Client: My target is a lipoyl-binding domain-containing protein from Alphaproteobacteria, and my binder is an antibody Fv.

Target: MSDLKDITLPDLGEGVTEATLVEWLVETGAAFKAGDTLVEIMTDKVSMEVDAAEDGTLVETLVANDTEVAAGTILGQYRPAGA

Starting design: VH: QVQLTESGPGLVAPSQSLSITCTVSGFTLSLGRMHWVRQPPGKGLEWLVVIDHRGDTYYNSALKSRLSISKDNSKSQVFLKMNSLQTDDTAMYYCARSSQMDYWGQGTTLTVSS VL: DIELTQSPATLSVTPGDSVSLSCRASQSIEIFLHWYQQKSHESPRLLIKYASESASGIPSRFSGSGSGTDFTLSINSVETEDFGMYFCQQYVLGRLTFGGGTKLEIK

Predicted structure:
Amino acid sequence: MSDLKDITLPDLGEGVTEATLVEWLVETGAAFKAGDTLVEIMTDKVSMEVDAAEDGTLVETLVANDTEVAAGTILGQYRPAGA
Amino acid sequence: QVQLTESGPGLVAPSQSLSITCTVSGFTLSLGRMHWVRQPPGKGLEWLVVIDHRGDTYYNSALKSRLSISKDNSKSQVFLKMNSLQTDDTAMYYCARSSQMDYWGQGTTLTVSS
Amino acid sequence: DIELTQSPATLSVTPGDSVSLSCRASQSIEIFLHWYQQKSHESPRLLIKYASESASGIPSRFSGSGSGTDFTLSINSVETEDFGMYFCQQYVLGRLTFGGGTKLEIK
Repeated sequence: MSDLKDITLPDLGEGVTEATLVEWLVETGAAFKAGDTLVEIMTDKVSMEVDAAEDGTLVETLVANDTEVAAGTILGQYRPAGA
Repeated sequence: QVQLTESGPGLVAPSQSLSITCTVSGFTLSLGRMHWVRQPPGKGLEWLVVIDHRGDTYYNSALKSRLSISKDNSKSQVFLKMNSLQTDDTAMYYCARSSQMDYWGQGTTLTVSS
Repeated sequence: DIELTQSPATLSVTPGDSVSLSCRASQSIEIFLHWYQQKSHESPRLLIKYASESASGIPSRFSGSGSGTDFTLSINSVETEDFGMYFCQQYVLGRLTFGGGTKLEIK
């Protein structure tokens, strides 16, 4: 899968090592544009968005909704547009 | 290109209501979070309200009784209503997306004057 | 509610000076603080997210530091295009607040 890129849990800062993946906003197989929110993450204090860096298509979700995840976890994979 | 464009009435009399629209393009409104923020002339920024992808809303508590937000995903539009306008509601009104507010509209000016 | 206090209110400098702007939170917000620049007659522009991470396209002379309650925006070697207002912002517990701003002006 030479054209797939990972969707990784962003750096949550010092002392915050876990979050909950609240909801995938894009379904597997769906196209998205740069700036679209792909997934919502929640810590005990804030809800955060993981936005698309570029146009693409969601290929696989590796973490289900309402699942606790650690920093650096690969949440899913996408294919960039034009790959 | 992500773009946000506010439009509103410009001038409104006291005690009337404000209705302003944010039209978005370059991203999918149904997947995002949208805010309204205002700035009185020469003053700082005041957050008003957010609507999330589910349609859930959270309001600035000091203004909650006068504000409502809604959206129409099919038209890519977000709407702000504010009741019982007073002269100190005179401000630039901005829409902005996401919790990081990485994109802002150009703003629309509201003047509340007799 | 979490209050953000920015200081100083106004900072007068000569281009080439290095400066630090302060934002202090009334209770810990960990790293969930963002910094914005607003030039005259423009909309705010995101500079720094999560206390220290530069936004896309921001010159390297801008940097952020801090966590908990005390945060700093640093500008190394101020350029004439940097004059304007700077705001900090937090989004903790579903409520968003801005600091009162610091005006960076030419001496």

How does the antibody sit?

Consultant: All the structures and outcomes here are computed predictions, untested by experiment. Numbering is sequential along each chain; antibody residues are marked heavy or light, and the rest are the target's.

The heavy chain faces an acidic surface. Heavy Arg33 forms salt bridges with Glu40 and Glu49, and heavy Arg54 with Glu23 and Glu40, all on target strands. Heavy Thr28, Leu31 and Arg97 meet the loop from Gly35 to Thr37. The light chain covers Leu12, Gly13, Lys45, Val46 and Met48, largely through nonpolar contact.

Client: Taking the best design so far as the template each time, what's the binding verdict on light Y91F?

Consultant: Light Tyr91, in CDR-L3, only grazes Val46 and Ser47. The prediction is favorable: stronger binding. Phenylalanine settles against Val46, probably because a ring without the hydroxyl suits that nonpolar side chain. Elsewhere, heavy Arg97 gains a salt bridge to Asp51, while light Glu30 loses its bridge to Lys45. This variant becomes the template.

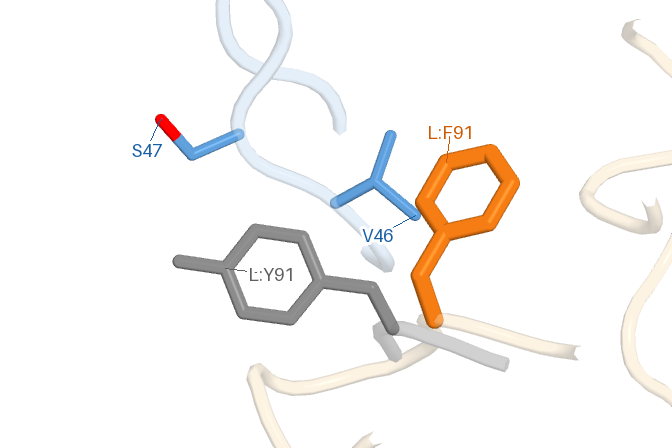
Light Y91F near target Val46 and Ser47, with the old side chain gray, the new one orange and target residues blue. Dashes in these pictures mark polar contacts in a single prediction; only those that persist from model to model count as bonds in the text.

Client: What do heavy R54S and light V92F together do to affinity?

Consultant: Heavy Arg54, in CDR-H2, pairs with Glu23 and Glu40, and light Val92, in CDR-L3, rests against Lys45. Together the mutations lower predicted affinity. Serine makes no lasting contact, phenylalanine still meets Lys45, and the heavy Arg97 bridge to Asp51 goes. Removing a positive charge from between the glutamates is a plausible cause, but neither mutation is seen alone.

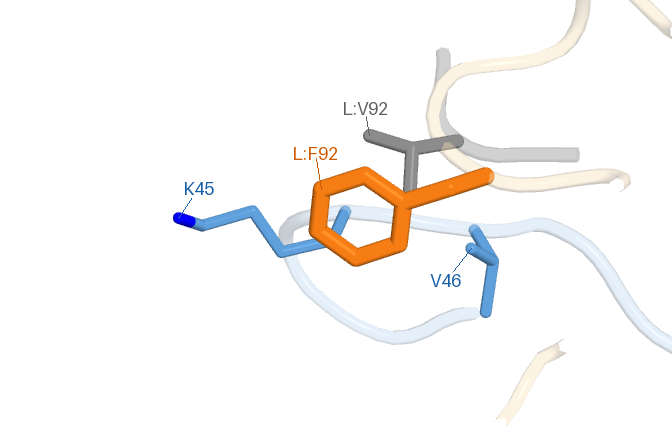
Light V92F near target Lys45 and Val46.

Client: Evaluate light F32I against the template.

Consultant: Light Phe32, in CDR-L1, lies against Lys45 and Val46. The variant is predicted to underperform by a wide margin. No reliable binding arrangement emerges, so there are no new contacts to interpret. Isoleucine branches close to the backbone and may be unable to replace the broad, flat ring.

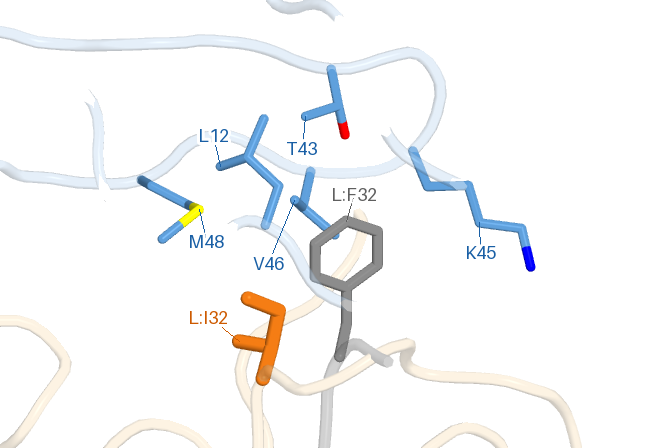
Light F32I with target Leu12, Thr43, Lys45, Val46 and Met48.

Client: Should I expect light F32L to leave binding intact, or change it?

Consultant: It replaces the same ring against Lys45 and Val46. Expect a large change for the worse, again without a trustworthy placement on the target. Leucine branches farther out than isoleucine, so the branch point is unlikely to be the whole problem. Being hydrophobic doesn't seem sufficient here.

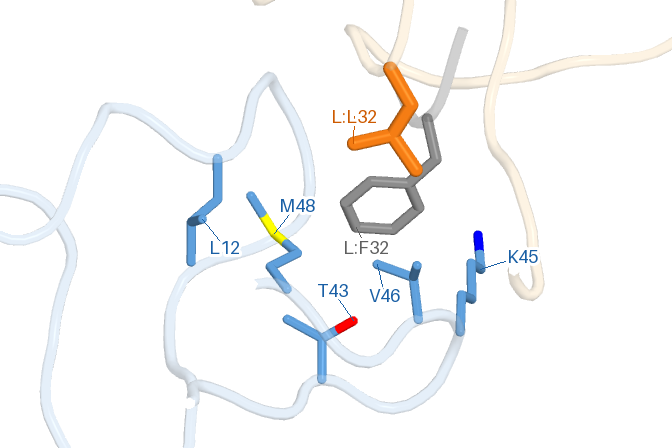
Light F32L with target Leu12, Thr43, Lys45, Val46 and Met48.

Client: What's the verdict on heavy H53Q?

Consultant: Heavy His53, in CDR-H2, leans on Leu25. The prediction is unfavorable: weaker binding. Glutamine hydrogen-bonds to Glu40 but gives up Leu25, and heavy Arg97 loses its bonds to the Gly35 backbone and Asp51. The new hydrogen bond apparently doesn't repay those losses.

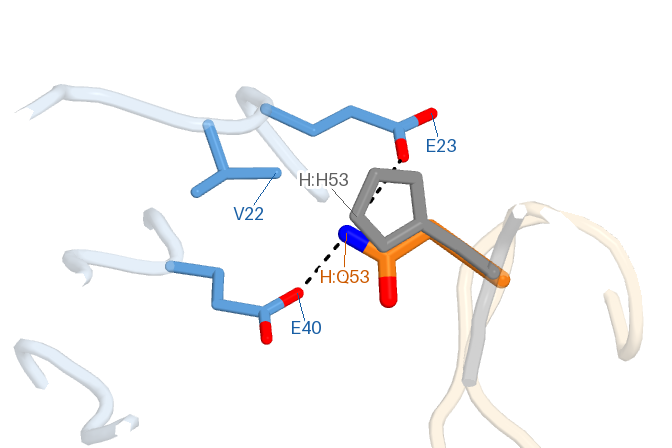
Heavy H53Q near target Val22, Glu23 and Glu40, with the old binder laid onto the new pose.

Client: What does heavy T28Y do to affinity?

Consultant: Heavy Thr28, in CDR-H1, hydrogen-bonds to Asp36 through both backbone and side chain. The mutation lowers predicted affinity. Tyrosine finds no steady partner, and although light Glu30 regains its bridge to Lys45, the heavy Arg97 bridge and the light Phe32 contact with Lys45 disappear. Threonine's short reach probably places its hydroxyl where Asp36 can use it.

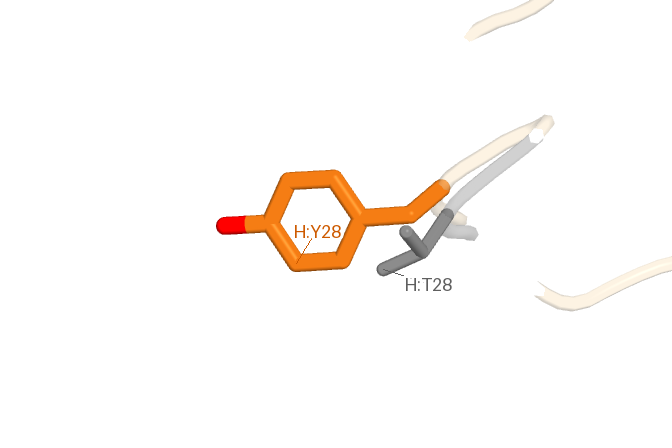
Heavy T28Y, with the old binder laid onto the new pose and no target residue close enough to draw.

Client: How does heavy Q100N compare with the template?

Consultant: Heavy Gln100, in CDR-H3, just brushes Glu49. The variant probably matches the template in predicted binding. The shorter amide brushes Asp51 instead, suggesting a peripheral position. The heavy Arg97 bridge and the light Phe32 contact with Lys45 drop out here too, so losing them needn't be costly. The template stays.

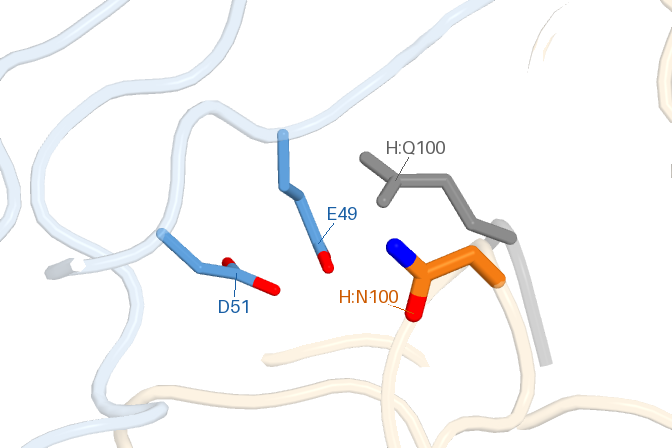
Heavy Q100N near target Glu49 and Asp51.

Client: Should I expect light F32M to change binding?

Consultant: This again replaces the ring lying on Lys45 and Val46. Expect a change for the worse. Methionine keeps Val46 and reaches Met48, but leaves Lys45. Heavy-chain contacts shift too, with heavy Arg97 trading its bonds to Gly35 and Asp51 for one to the Ala34 backbone. The penalty is smaller than with isoleucine or leucine, perhaps because a long, flexible chain fills part of the ring's space.

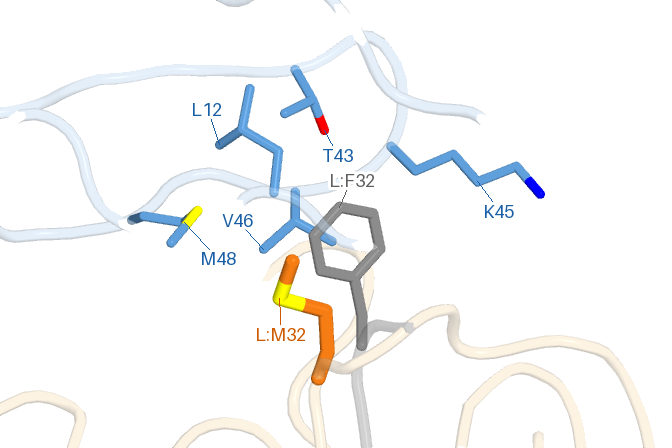
Light F32M with target Leu12, Thr43, Lys45, Val46 and Met48.

Client: What's the binding verdict on heavy R97K?

Consultant: Heavy Arg97, at the base of CDR-H3, rests on Gly35, hydrogen-bonds to its backbone and pairs with Asp51. The prediction is favorable: tighter binding. Lysine preserves all of that, while heavy Ser98 gains a hydrogen bond to Asp51 and heavy Leu31 a backbone-to-backbone bond with Thr37. The slimmer cation may let its neighbors sit closer. This becomes the template, with light Y91F retained.

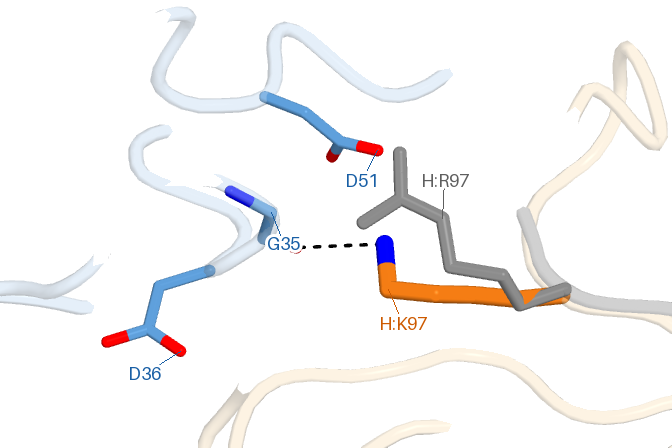
Heavy R97K near target Gly35, Asp36 and Asp51.

Client: What does light F32N do to affinity?

Consultant: In the template, light Phe32 still covers Lys45 and Val46. The mutation sharply lowers predicted affinity. Asparagine only skims Val46 and Ser47. Light Glu30 and Tyr50 find new contacts, but light Phe91 leaves Val46 and light Leu93 loses its backbone bond to Lys45. Taken with the other replacements, this suggests the aromatic ring helps seat the surrounding light-chain loops.

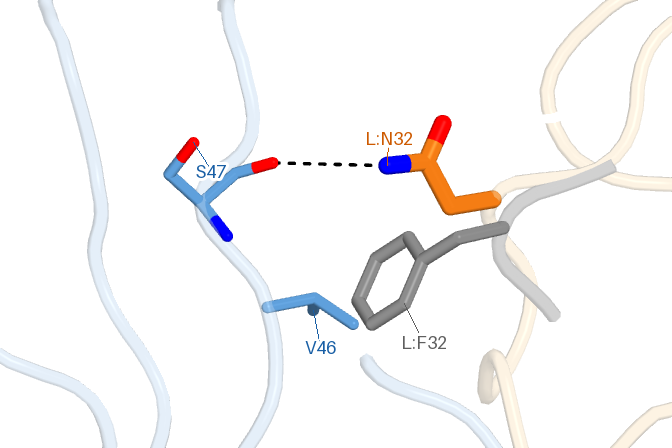
Light F32N near target Val46 and Ser47, with the old binder laid onto the new pose.

Client: Evaluate heavy S98D against the template.

Consultant: Heavy Ser98, in CDR-H3, hydrogen-bonds to Asp51. The variant is predicted to underperform. Aspartate loses that bond and puts a negative charge beside Glu49 and Asp51, so repulsion is the likely cost.

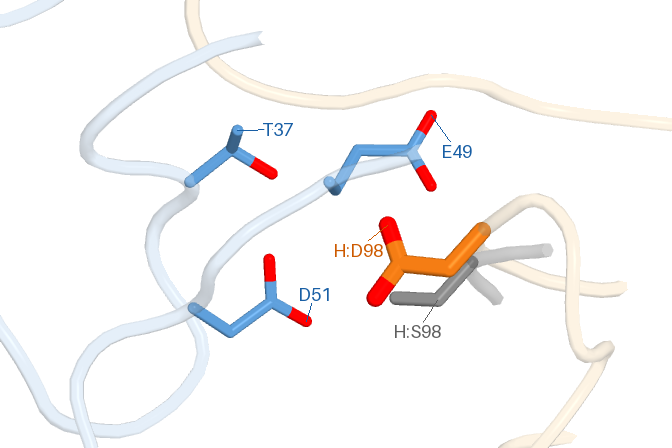
Heavy S98D near target Thr37, Glu49 and Asp51.

Client: Should I expect light L93I to leave binding intact, or change it?

Consultant: Light Leu93, in CDR-L3, makes a backbone-to-backbone hydrogen bond with Lys45. Expect binding to stay intact. Isoleucine keeps the bond, which makes sense for a contact that doesn't use the side chain. The template keeps leucine.

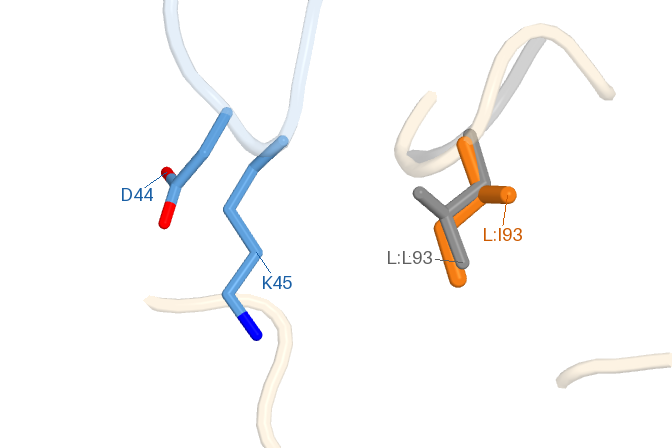
Light L93I near target Asp44 and Lys45.

Client: What's the verdict on light E30Y?

Consultant: Light Glu30, in CDR-L1, lies along Lys45, close to the like charge of Asp44. The prediction is unfavorable: weaker binding. Tyrosine removes that charge pairing, keeps the Lys45 contact and adds a hydrogen bond to it. Light Phe32 gains Val16, while light Val92 loses Lys45. These contacts don't clearly explain the decline.

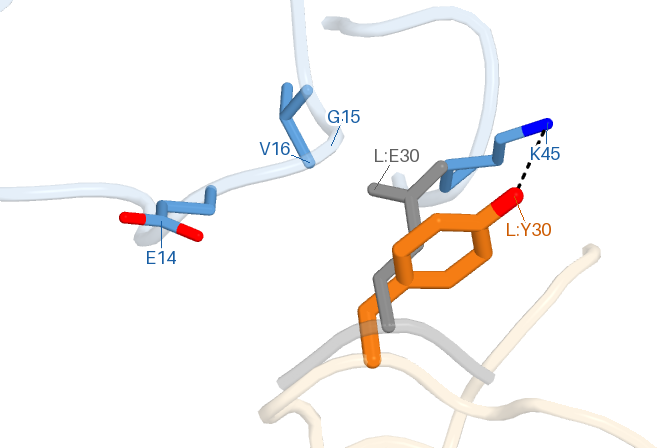
Light E30Y near target Glu14, Gly15, Val16 and Lys45.

Client: What does heavy S98R do to affinity?

Consultant: It replaces the serine bonded to Asp51, and it lowers predicted affinity. Arginine does lie against Asp51 and form a salt bridge, so the contacts alone don't account for this. With both charges faring worse, the position may prefer something small and neutral, especially as heavy Lys97 already pairs with Asp51.

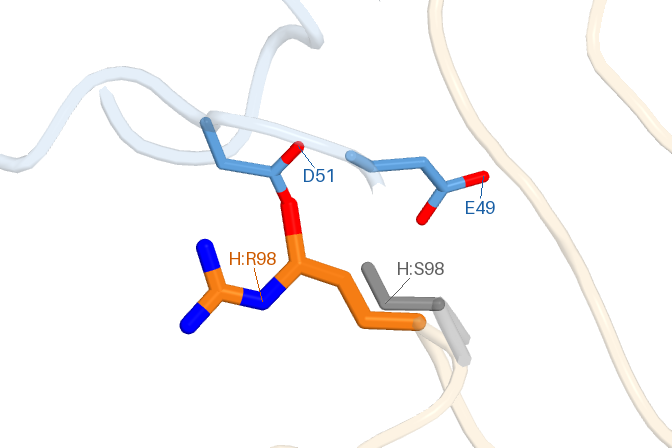
Heavy S98R near target Glu49 and Asp51.

Client: How do light S28D and I29L together compare with the template?

Consultant: Both are in CDR-L1, where light Ser28 has only a glancing contact with Lys45 and light Ile29 has no regular target partner. The variant is predicted to outperform the template. The contacts are essentially unchanged and offer no explanation. Aspartate might attract Lys45 at a distance, or leucine might adjust the loop, but neither can be credited alone. Both are carried into the new template.

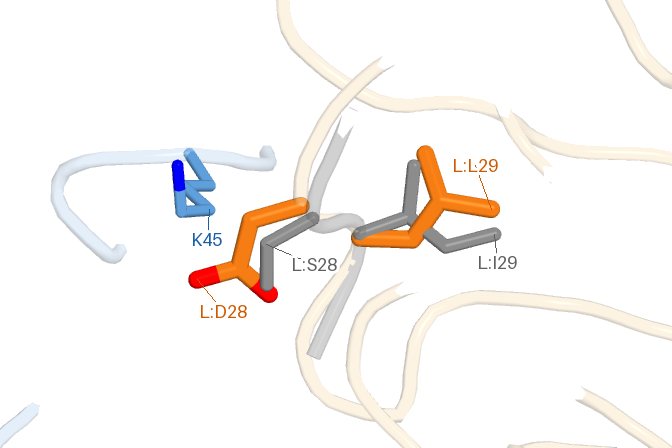
Light S28D and I29L near target Lys45.

Client: Should I expect heavy G32N to leave binding intact, or change it?

Consultant: Heavy Gly32, in CDR-H1, lightly touches Thr37. Expect a large change for the worse. Asparagine merely grazes Gly35, Asp36 and Thr37, while heavy Phe27 loses its contact with Gly35, and heavy Lys97 and Ser98 both lose Asp51. There may be no room for a side chain, or the loop may need glycine's backbone freedom.

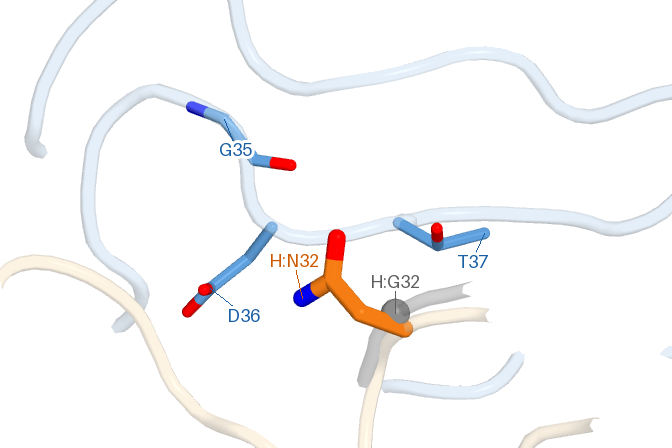
Heavy G32N near target Gly35, Asp36 and Thr37.

Client: Which design is best overall?

Consultant: The one combining heavy R97K with light S28D, I29L and Y91F. It is predicted to bind far better than the start, with moderate confidence in the modelled interface.

Final design: VH: QVQLTESGPGLVAPSQSLSITCTVSGFTLSLGRMHWVRQPPGKGLEWLVVIDHRGDTYYNSALKSRLSISKDNSKSQVFLKMNSLQTDDTAMYYCAKSSQMDYWGQGTTLTVSS VL: DIELTQSPATLSVTPGDSVSLSCRASQDLEIFLHWYQQKSHESPRLLIKYASESASGIPSRFSGSGSGTDFTLSINSVETEDFGMYFCQQFVLGRLTFGGGTKLEIK

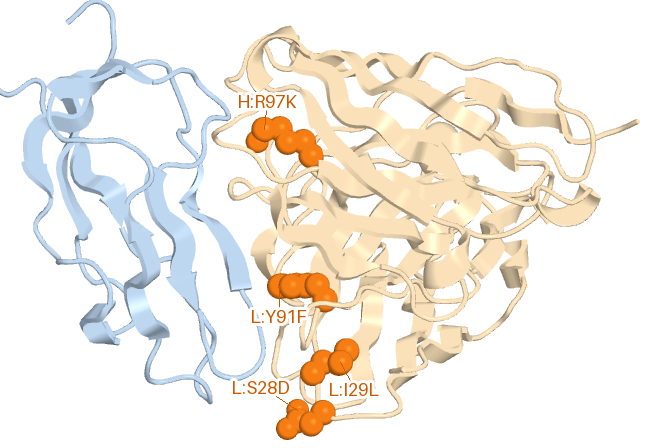
The whole final complex, with the target pale blue, the binder pale orange and side chains that differ from the start as orange spheres.

Client: So what does this target want from a binder?

Consultant: The predictions favor aromatic cover for Val46 and well-placed positive charge against the acidic strands. On the light chain, that means phenylalanine at 32 and 91, a backbone bond to Lys45 from leucine or isoleucine at 93, glutamate over tyrosine at 30, and Asp28 with Leu29 as a pair.

On the heavy chain, they favor lysine at 97 between Gly35 and Asp51, serine at 98, threonine at 28 for Asp36, histidine at 53 against Leu25, and glycine at 32. Heavy Arg33 and Arg54 supply salt bridges to the glutamates, though neither is varied alone, and heavy 100 accepts either amide.

They argue against giving up the ring at light 32, adding bulk at heavy 28 or 32, or putting either charge at heavy 98. An added hydrogen bond or salt bridge doesn't by itself mean better predicted binding.